A single acidic side chain, a glutamate on a helix, stands out on a surface made mostly of small, nonpolar and uncharged polar residues. The surface belongs to N(4)-acetylcytidine amidohydrolase from Gammaproteobacteria, and the binder facing it is a nanobody. Structures and outcomes here are computed, not measured: each mutation's effect is inferred from how favorably a structure prediction model rates the interface.

Target: MASTAIVPTDITFFERLIPSILAGIKVITIRDEAESHYKPNTIVDLLSNEHGTYYGKLQIISVSPLNFNEINEFHAQQEGMNLPTLKALIKDIYPTTENLYLIEYKLIQ

Starting binder: EVQLVESGGGLVQTGDSLRLSCAASGSISDADVMAWFRQAPGKQRELVARVLNSGNKDYADFAKVRFTISRDTAKQTVYLQMSSLRPEDTAVYYCAVVIDFDLYWGQGTQVTVSS

Here is the predicted structure of the unmutated complex.
Amino acid sequence: MASTAIVPTDITFFERLIPSILAGIKVITIRDEAESHYKPNTIVDLLSNEHGTYYGKLQIISVSPLNFNEINEFHAQQEGMNLPTLKALIKDIYPTTENLYLIEYKLIQ
Amino acid sequence: EVQLVESGGGLVQTGDSLRLSCAASGSISDADVMAWFRQAPGKQRELVARVLNSGNKDYADFAKVRFTISRDTAKQTVYLQMSSLRPEDTAVYYCAVVIDFDLYWGQGTQVTVSS
Repeated sequence: MASTAIVPTDITFFERLIPSILAGIKVITIRDEAESHYKPNTIVDLLSNEHGTYYGKLQIISVSPLNFNEINEFHAQQEGMNLPTLKALIKDIYPTTENLYLIEYKLIQ
Repeated sequence: EVQLVESGGGLVQTGDSLRLSCAASGSISDADVMAWFRQAPGKQRELVARVLNSGNKDYADFAKVRFTISRDTAKQTVYLQMSSLRPEDTAVYYCAVVIDFDLYWGQGTQVTVSS
């Protein structure tokens, strides 16, 4: 196994999700394997996906595997959206991916 | 567009109880999250409590024992019942609602707790 993975220094979100992150309502993100290489206790720049606008910094708290069928009300709470909405969003982004990663973060003030 | 109006704030004494209300001008039946935040002078705004559409509730550590969030879906209203108030609870309290990824804020209501 080649150790060529680069620890990311930023994380992007759609612009409309940014207000909930800055308010501390959305404190997790669920990503596929390609976007799962964050390291706990590192700090990353919070950027919008659409324009790369900088909104602040997040500290990565944890990264762990999460199957789509394990997504539940706790994840919905941490995402700041109801569970059907969360599952629909994930299937829109990752229509064929069942093996996902839960990334927990906090806003650095 | 949803407009949120908080009410129920005021000047009270240590140990008193107070109920804050947040009335929405439009439908919040499908709101993903309804929440209360507070901001004391010179401090950053902080989450007090939130309730999801499912009814699940989450509280900040300082609020877990003394505060209760609830909602009345028929009245499009969310409440924050505060008991055993302390001077450190003095802040402007804000209602917030997330609907379809959009975050709406009220104007805030002042709560002042004297010794």

Residues are numbered sequentially along each chain shown, not by an antibody scheme. The glutamate is Glu73. Near it on the target lie Ala76 and Gln77, then a loop with Gly80, Met81 and Asn82; Arg16, Leu17, Pro19, Ala23 and Ile25 complete the site. In the starting model, the binder's Ser54 hydrogen-bonds to Glu73, its Asp32 to Asn82, and its Arg50 to the backbone of Ile25. Its Phe101 covers Arg16 and Leu17. The starting binder is the first current lead.

What happens in the second binding loop, CDR2, with isoleucine in place of Leu52 and threonine in place of Ser54? Predicted affinity is lower. Leu52 packs against the target's Ala76 and Gln77, while Ile52 keeps only Gln77. Ser54 hydrogen-bonds to the target's Glu73; Thr54 merely packs there. Losing that polar contact may contribute, but the pair cannot be separated. The current lead stays.

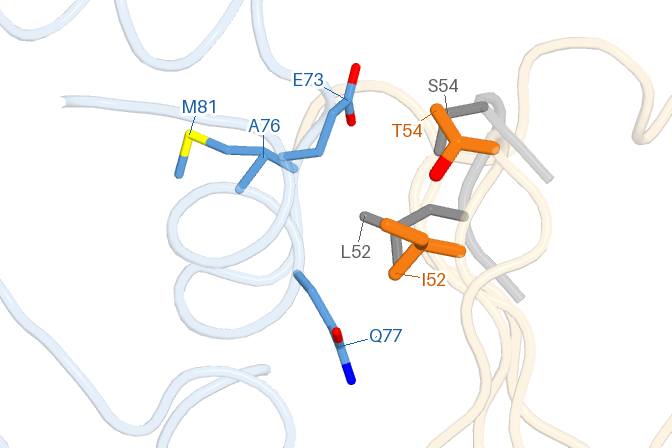
Isoleucine in place of Leu52 and threonine in place of Ser54, near the target's Glu73, Ala76, Gln77 and Met81 (old side chains gray, new ones orange, target residues blue). These views use one predicted model apiece and draw its polar contacts as dashes; the text counts only contacts that most of the models share.

Can alanine in place of Leu52 be combined with tryptophan in place of Phe101, in the third loop, CDR3? The predicted effect is negative. Before the change, Leu52 rests on the target's Ala76 and Gln77, and Phe101 on its Arg16, Leu17, Met81, Thr85 and Leu89. The variant's pose is too uncertain to say what replaces these contacts. Alanine's small side chain probably offers less packing surface. The current lead is unchanged.

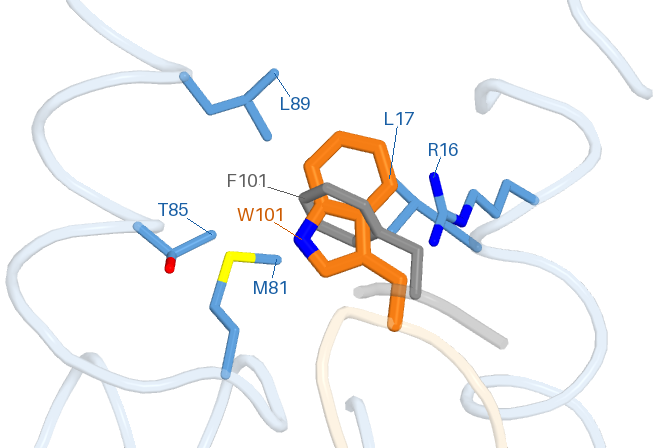
Tryptophan in place of Phe101, with the target's Arg16, Leu17, Met81, Thr85 and Leu89.

What if CDR2 carries glutamine in place of Asn53 and serine in place of Asp58? Predicted affinity is higher, and this variant becomes the current lead. Asn53 makes only slight contact with the target's Asn82, whereas Gln53 packs against it and hydrogen-bonds to it, plausibly because glutamine is longer. Asp58 both packs on and hydrogen-bonds to the target's Gln77; Ser58 keeps the packing. The gain belongs to the pair, not to either mutation alone.

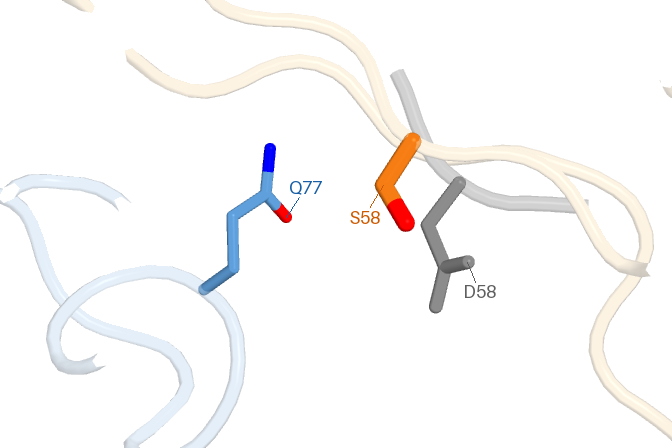
Serine in place of Asp58, beside the target's Gln77.

Does methionine in place of Leu52, on its own, suit the same patch? The predicted effect is positive, and the variant is the new current lead. Met52 gives up the target's Ala76 but still packs on Gln77. Elsewhere, the binder's Phe37 and Trp105 regain packing on the target's Ala23, while Arg50 and Asn56 lose hydrogen bonds to Gln77. With contacts both won and lost, the model does not settle the cause; methionine's longer, unbranched chain may simply fit better.

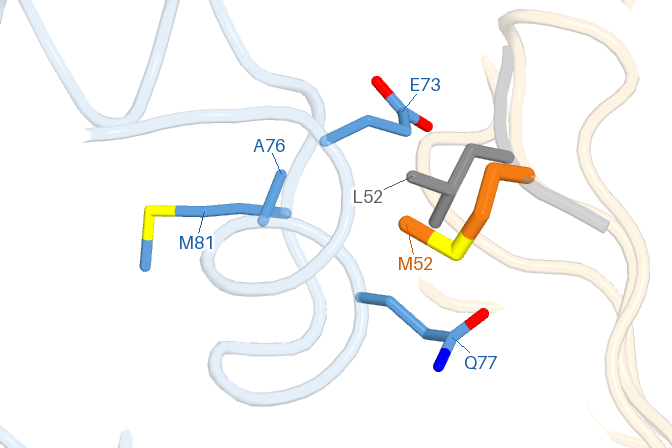
Methionine in place of Leu52, near the target's Glu73, Ala76, Gln77 and Met81.

Could CDR2 accept isoleucine in place of Arg50 together with asparagine in place of Ser54? Predicted affinity is far lower. Arg50 hydrogen-bonds to the backbone of the target's Ile25 and Gln77; Ile50 packs on Ala23 instead. Ser54 hydrogen-bonds to Glu73, but Asn54 holds no steady contact with the target. A likely factor is that isoleucine's nonpolar side chain cannot replace arginine's hydrogen bonds. The current lead stands.

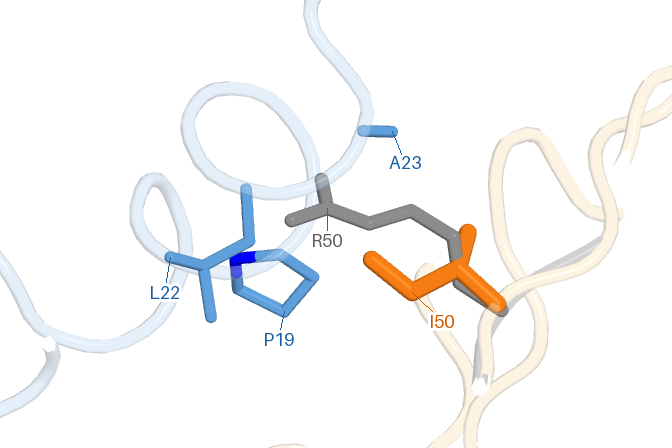
Isoleucine in place of Arg50, with the old binder laid onto the new pose, near the target's Pro19, Leu22 and Ala23.

How does the interface respond to isoleucine in place of Asp32, in the first loop, CDR1, with phenylalanine in place of Ser58 in CDR2? The predicted effect is strongly negative. Asp32 packs on the target's Met81 and hydrogen-bonds to both the side chain and the backbone of Asn82, while Ser58 hydrogen-bonds to Gln77. The new pose is not reliable enough to read. Still, isoleucine has no polar group with which to keep Asp32's bonds, a probable part of the loss. The current lead remains.

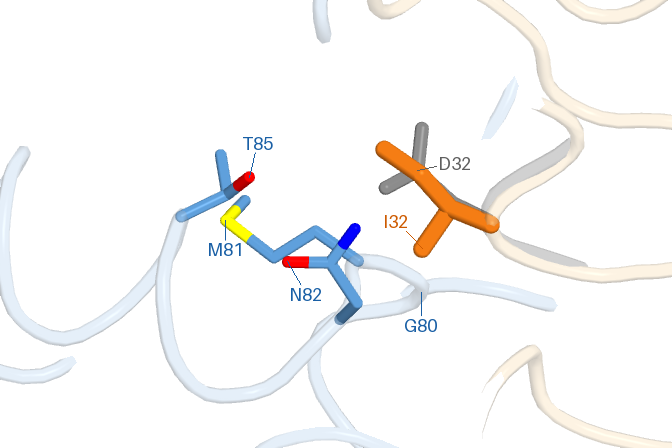
Isoleucine in place of Asp32, with the variant laid onto the earlier design's pose, near the target's Gly80, Met81, Asn82 and Thr85.

And valine in place of Asp32, with asparagine in place of Gln53? Predicted affinity is again far lower, so the lead does not change. This time the pose can be read: Val32 packs on the target's Asn82 but makes none of Asp32's hydrogen bonds. Asn53 only grazes Asn82, where Gln53 hydrogen-bonds to it. Both mutations thus remove polar contacts with one target residue, which probably hurts, though their shares are unknown.

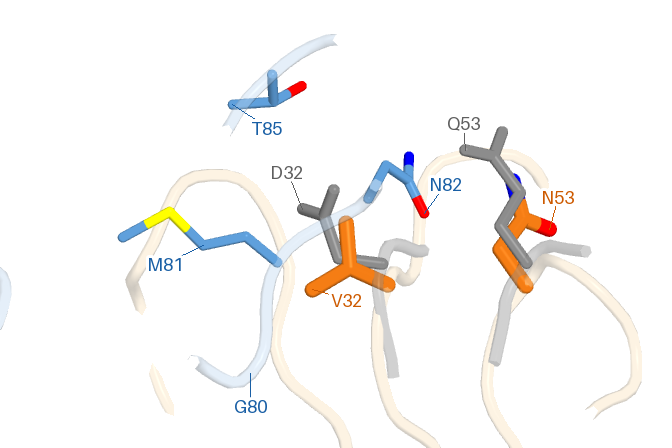
Valine in place of Asp32 and asparagine in place of Gln53, near the target's Gly80, Met81, Asn82 and Thr85.

What does asparagine in place of Gln53 do when paired with glycine in place of Ser58? The predicted effect is negative, and the current lead holds. Gln53's hydrogen bond to the target's Asn82 shrinks to a glancing contact from Asn53. Ser58's hydrogen bond to Gln77 goes too, since glycine has no side chain to make it. Two weakened polar contacts are a reasonable explanation for the pair.

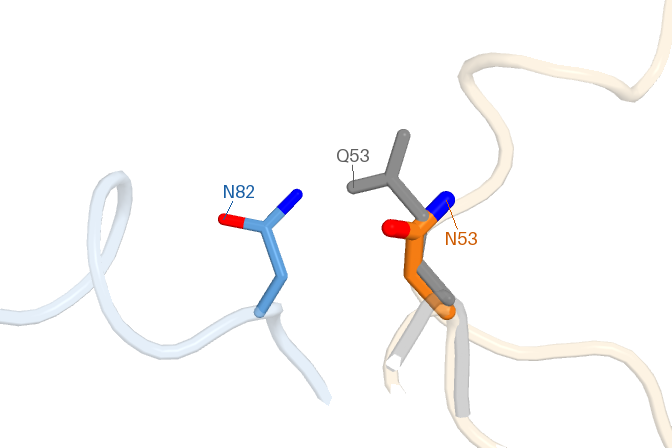
Asparagine in place of Gln53, beside the target's Asn82.

Is charge alone enough in CDR1, with glutamate in place of Asp32, while lysine in place of Asn56 puts a positive charge near Glu73? Predicted affinity is lower. Glu32 still packs on the target's Met81 but loses both of Asp32's hydrogen bonds to Asn82. Lys56 still packs on Glu73, without Asn56's hydrogen bond. Glutamate's extra length may misplace its acid group. The current lead is kept.

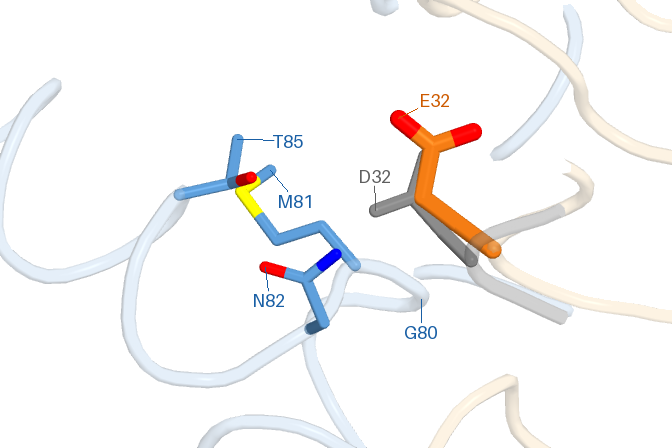
Glutamate in place of Asp32, near the target's Gly80, Met81, Asn82 and Thr85.

What if the positive charge sits elsewhere in CDR2, as lysine in place of Ser54, alongside phenylalanine in place of Ser58? The predicted effect is negative. Lys54 exchanges Ser54's hydrogen bond for a salt bridge with the target's Glu73, and Phe58 packs on Phe74 and Gln77. Against these, Ser58's hydrogen bond to Gln77 and Asn56's packing on Glu73 disappear. The new contacts look attractive, so the contacts do not clearly explain the result. The lead is unchanged.

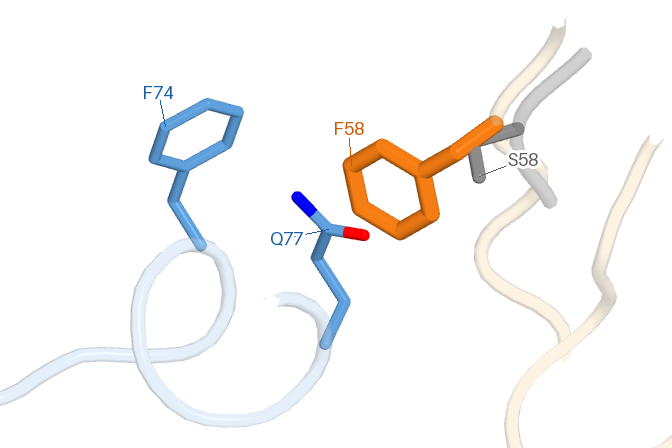
Phenylalanine in place of Ser58, near the target's Phe74 and Gln77.

Can smaller or differently shaped polar groups serve in CDR2, with threonine in place of Arg50 and histidine in place of Ser58? Predicted affinity is far lower, and the current lead stays. Arg50 hydrogen-bonds to the backbone of the target's Ile25 and Gln77, and Ser58 hydrogen-bonds to Gln77. No dependable pose shows what follows. Threonine is much shorter than arginine and probably cannot reach as far.

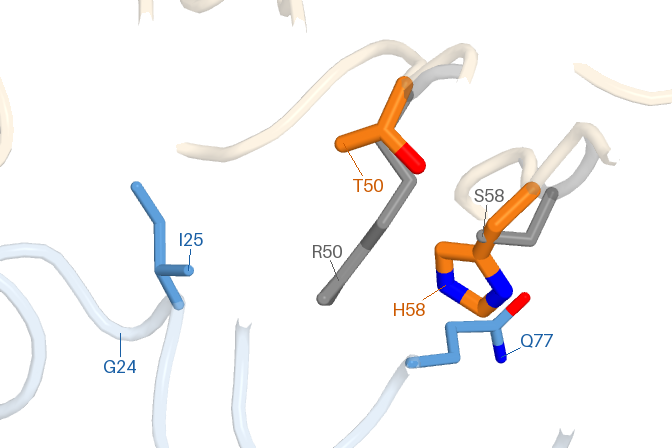
Threonine in place of Arg50 and histidine in place of Ser58, with the variant laid onto the earlier design's pose, near the target's Gly24, Ile25 and Gln77.

How does CDR2 fare with histidine in place of Met52 and arginine in place of Asn56? The predicted effect is strongly negative, so the lead stands. Yet His52 packs on the target's Ala76 as well as Gln77, and hydrogen-bonds to the backbone of Met81. Arg56 packs on Glu73 and Phe74 but lacks Asn56's hydrogen bond to Glu73, and Ser54 loses its own bond there. Those polar losses may matter, but the contacts do not account for so large a drop.

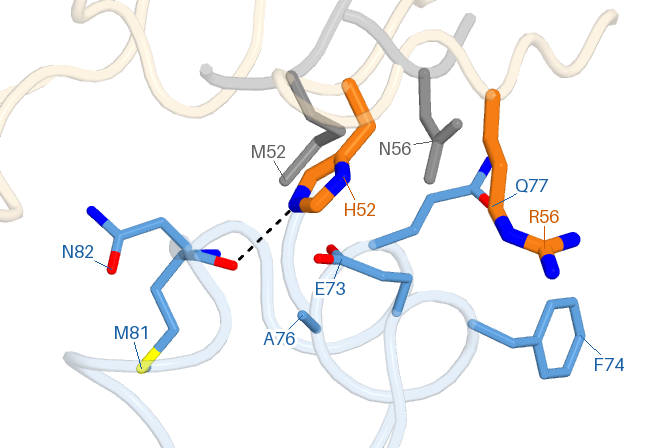
Histidine in place of Met52 and arginine in place of Asn56, near the target's Glu73, Phe74, Ala76, Gln77, Met81 and Asn82.

Would histidine in place of Arg50 work, joined by threonine in place of Val98 in CDR3? Predicted affinity is lower, and the current lead remains. His50 keeps a hydrogen bond to the backbone of the target's Gln77 but only packs on Ile25, where Arg50 also bonds to the backbone. Thr98, like Val98, has only marginal contact with the target. Asp32 also loses its packing on Met81 and its bond to the backbone of Asn82. Histidine's shorter side chain may be part of the problem.

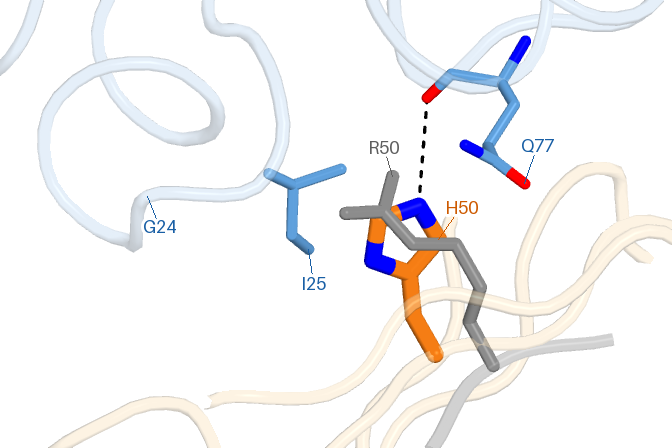
Histidine in place of Arg50, near the target's Gly24, Ile25 and Gln77.

What about serine in place of Asn56 in CDR2, with leucine in place of Val98 in CDR3? Predicted affinity is higher, and this variant takes over as the current lead. Asn56 packs on and hydrogen-bonds to the target's Glu73; Ser56 does both and adds a hydrogen bond to Gln77. Leu98 touches Ser20, Ile25 and Gly80 as lightly as Val98 does. Serine's small polar side chain appears to suit this spot, but leucine's share of the gain is unknown.

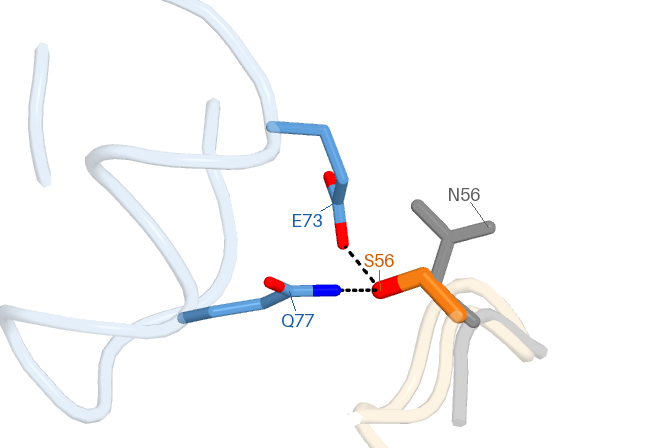
Serine in place of Asn56, near the target's Glu73 and Gln77.

Do glycine in place of Asp30 in CDR1 and tyrosine in place of Phe101 in CDR3 change anything? Predicted affinity is essentially the same, so the current lead stays. Neither Asp30 nor Gly30 has steady contact with the target. Tyr101 packs on Arg16 and Leu17 just as Phe101 does, presumably because it keeps an aromatic ring.

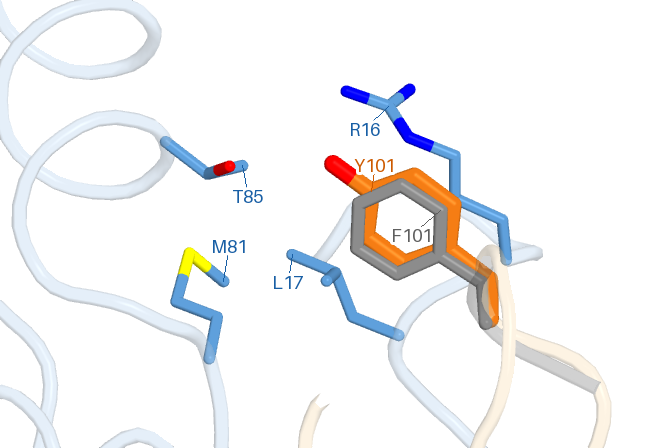
Tyrosine in place of Phe101, near the target's Arg16, Leu17, Met81 and Thr85.

Can leucine in place of Phe101 do the same job, with threonine in place of Ser54? Predicted affinity is far lower, and the lead does not change. Leu101 still packs on the target's Arg16 and Leu17, and Thr54 still hydrogen-bonds to Glu73. Nearby, Asp102 even gains a salt bridge with Arg16, and the backbone of Asp100 a hydrogen bond to it. Ser56, however, loses its packing on and hydrogen bond to Glu73. Leucine's lack of an aromatic ring may count, but the contacts explain the size of the drop only in part.

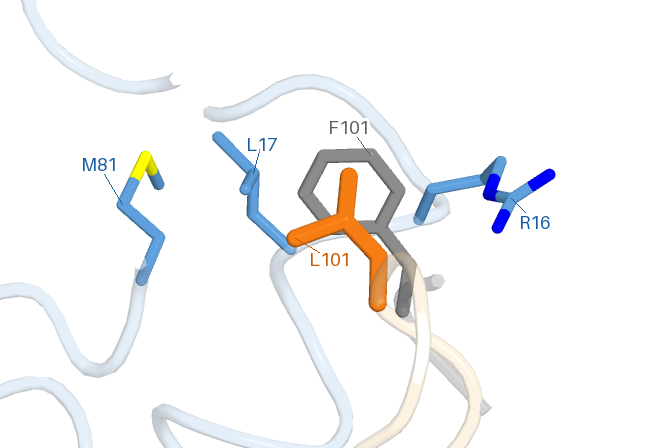
Leucine in place of Phe101, near the target's Arg16, Leu17 and Met81.

And tyrosine in place of Phe101 with nothing else changed? The predicted effect is neutral, and the current lead is kept. Tyr101 again packs on the target's Arg16 and Leu17, while Asp32 loses its hydrogen bond to the backbone of Asn82. On its own, then, the added hydroxyl brings no predicted advantage, and the ring common to both residues may be what matters.

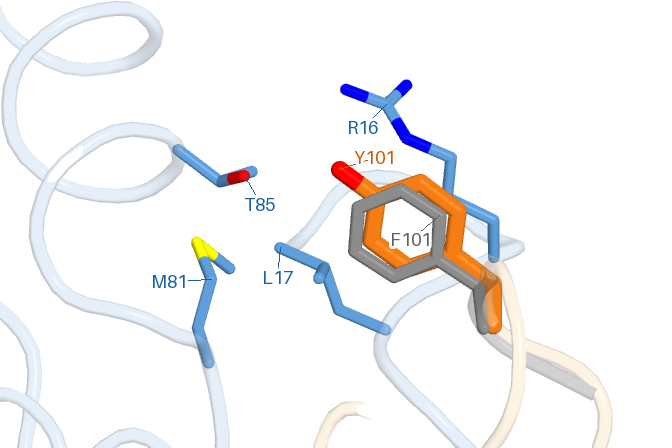
Tyrosine in place of Phe101 as a lone mutation, near the target's Arg16, Leu17, Met81 and Thr85.

The best design overall is the variant that brought in Ser56 and Leu98. It also carries Met52, Gln53 and Ser58, and its predicted affinity is far higher than the starting binder's.

Final binder: EVQLVESGGGLVQTGDSLRLSCAASGSISDADVMAWFRQAPGKQRELVARVMQSGSKSYADFAKVRFTISRDTAKQTVYLQMSSLRPEDTAVYYCAVLIDFDLYWGQGTQVTVSS

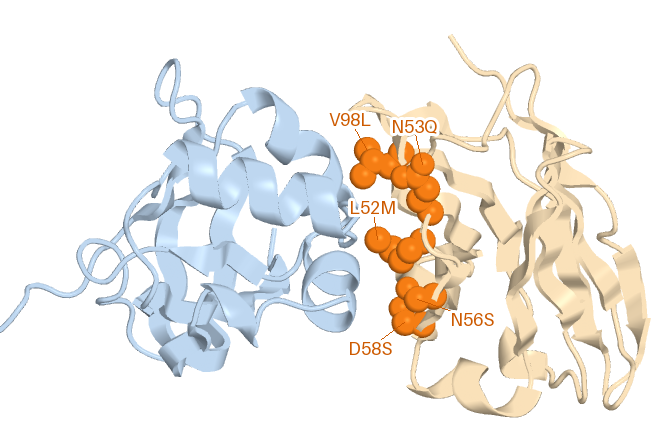
The whole final complex, with the target pale blue, the binder pale orange, and the side chains that differ from the start as orange spheres.

What does this target want from a binder? The predictions favor short polar side chains facing Glu73 and Gln77: serine at positions 54, 56 and 58. Opposite charge is not enough by itself, since variants with lysine at 54 or 56, or arginine at 56, all fare worse. Phenylalanine, histidine and glycine at 58 also appear only in losing pairs.

Beside Asn82, the predictions favor aspartate at 32 and glutamine at 53. Nonpolar replacements at 32 accompany large losses, and even glutamate comes with a lower prediction. At 50, arginine reaches the backbone of Ile25 and Gln77; isoleucine, threonine and histidine are all best avoided. Nearly all these comparisons involve paired mutations, so each position's own share remains uncertain.

Two lessons rest on single mutations. Methionine is favored over leucine at 52, and phenylalanine and tyrosine are interchangeable at 101, where an aromatic ring covers Arg16 and Leu17. Tryptophan and leucine at 101 fare worse, though only in pairs. Leucine at 98 belongs to the best design, but its light contacts leave its value open.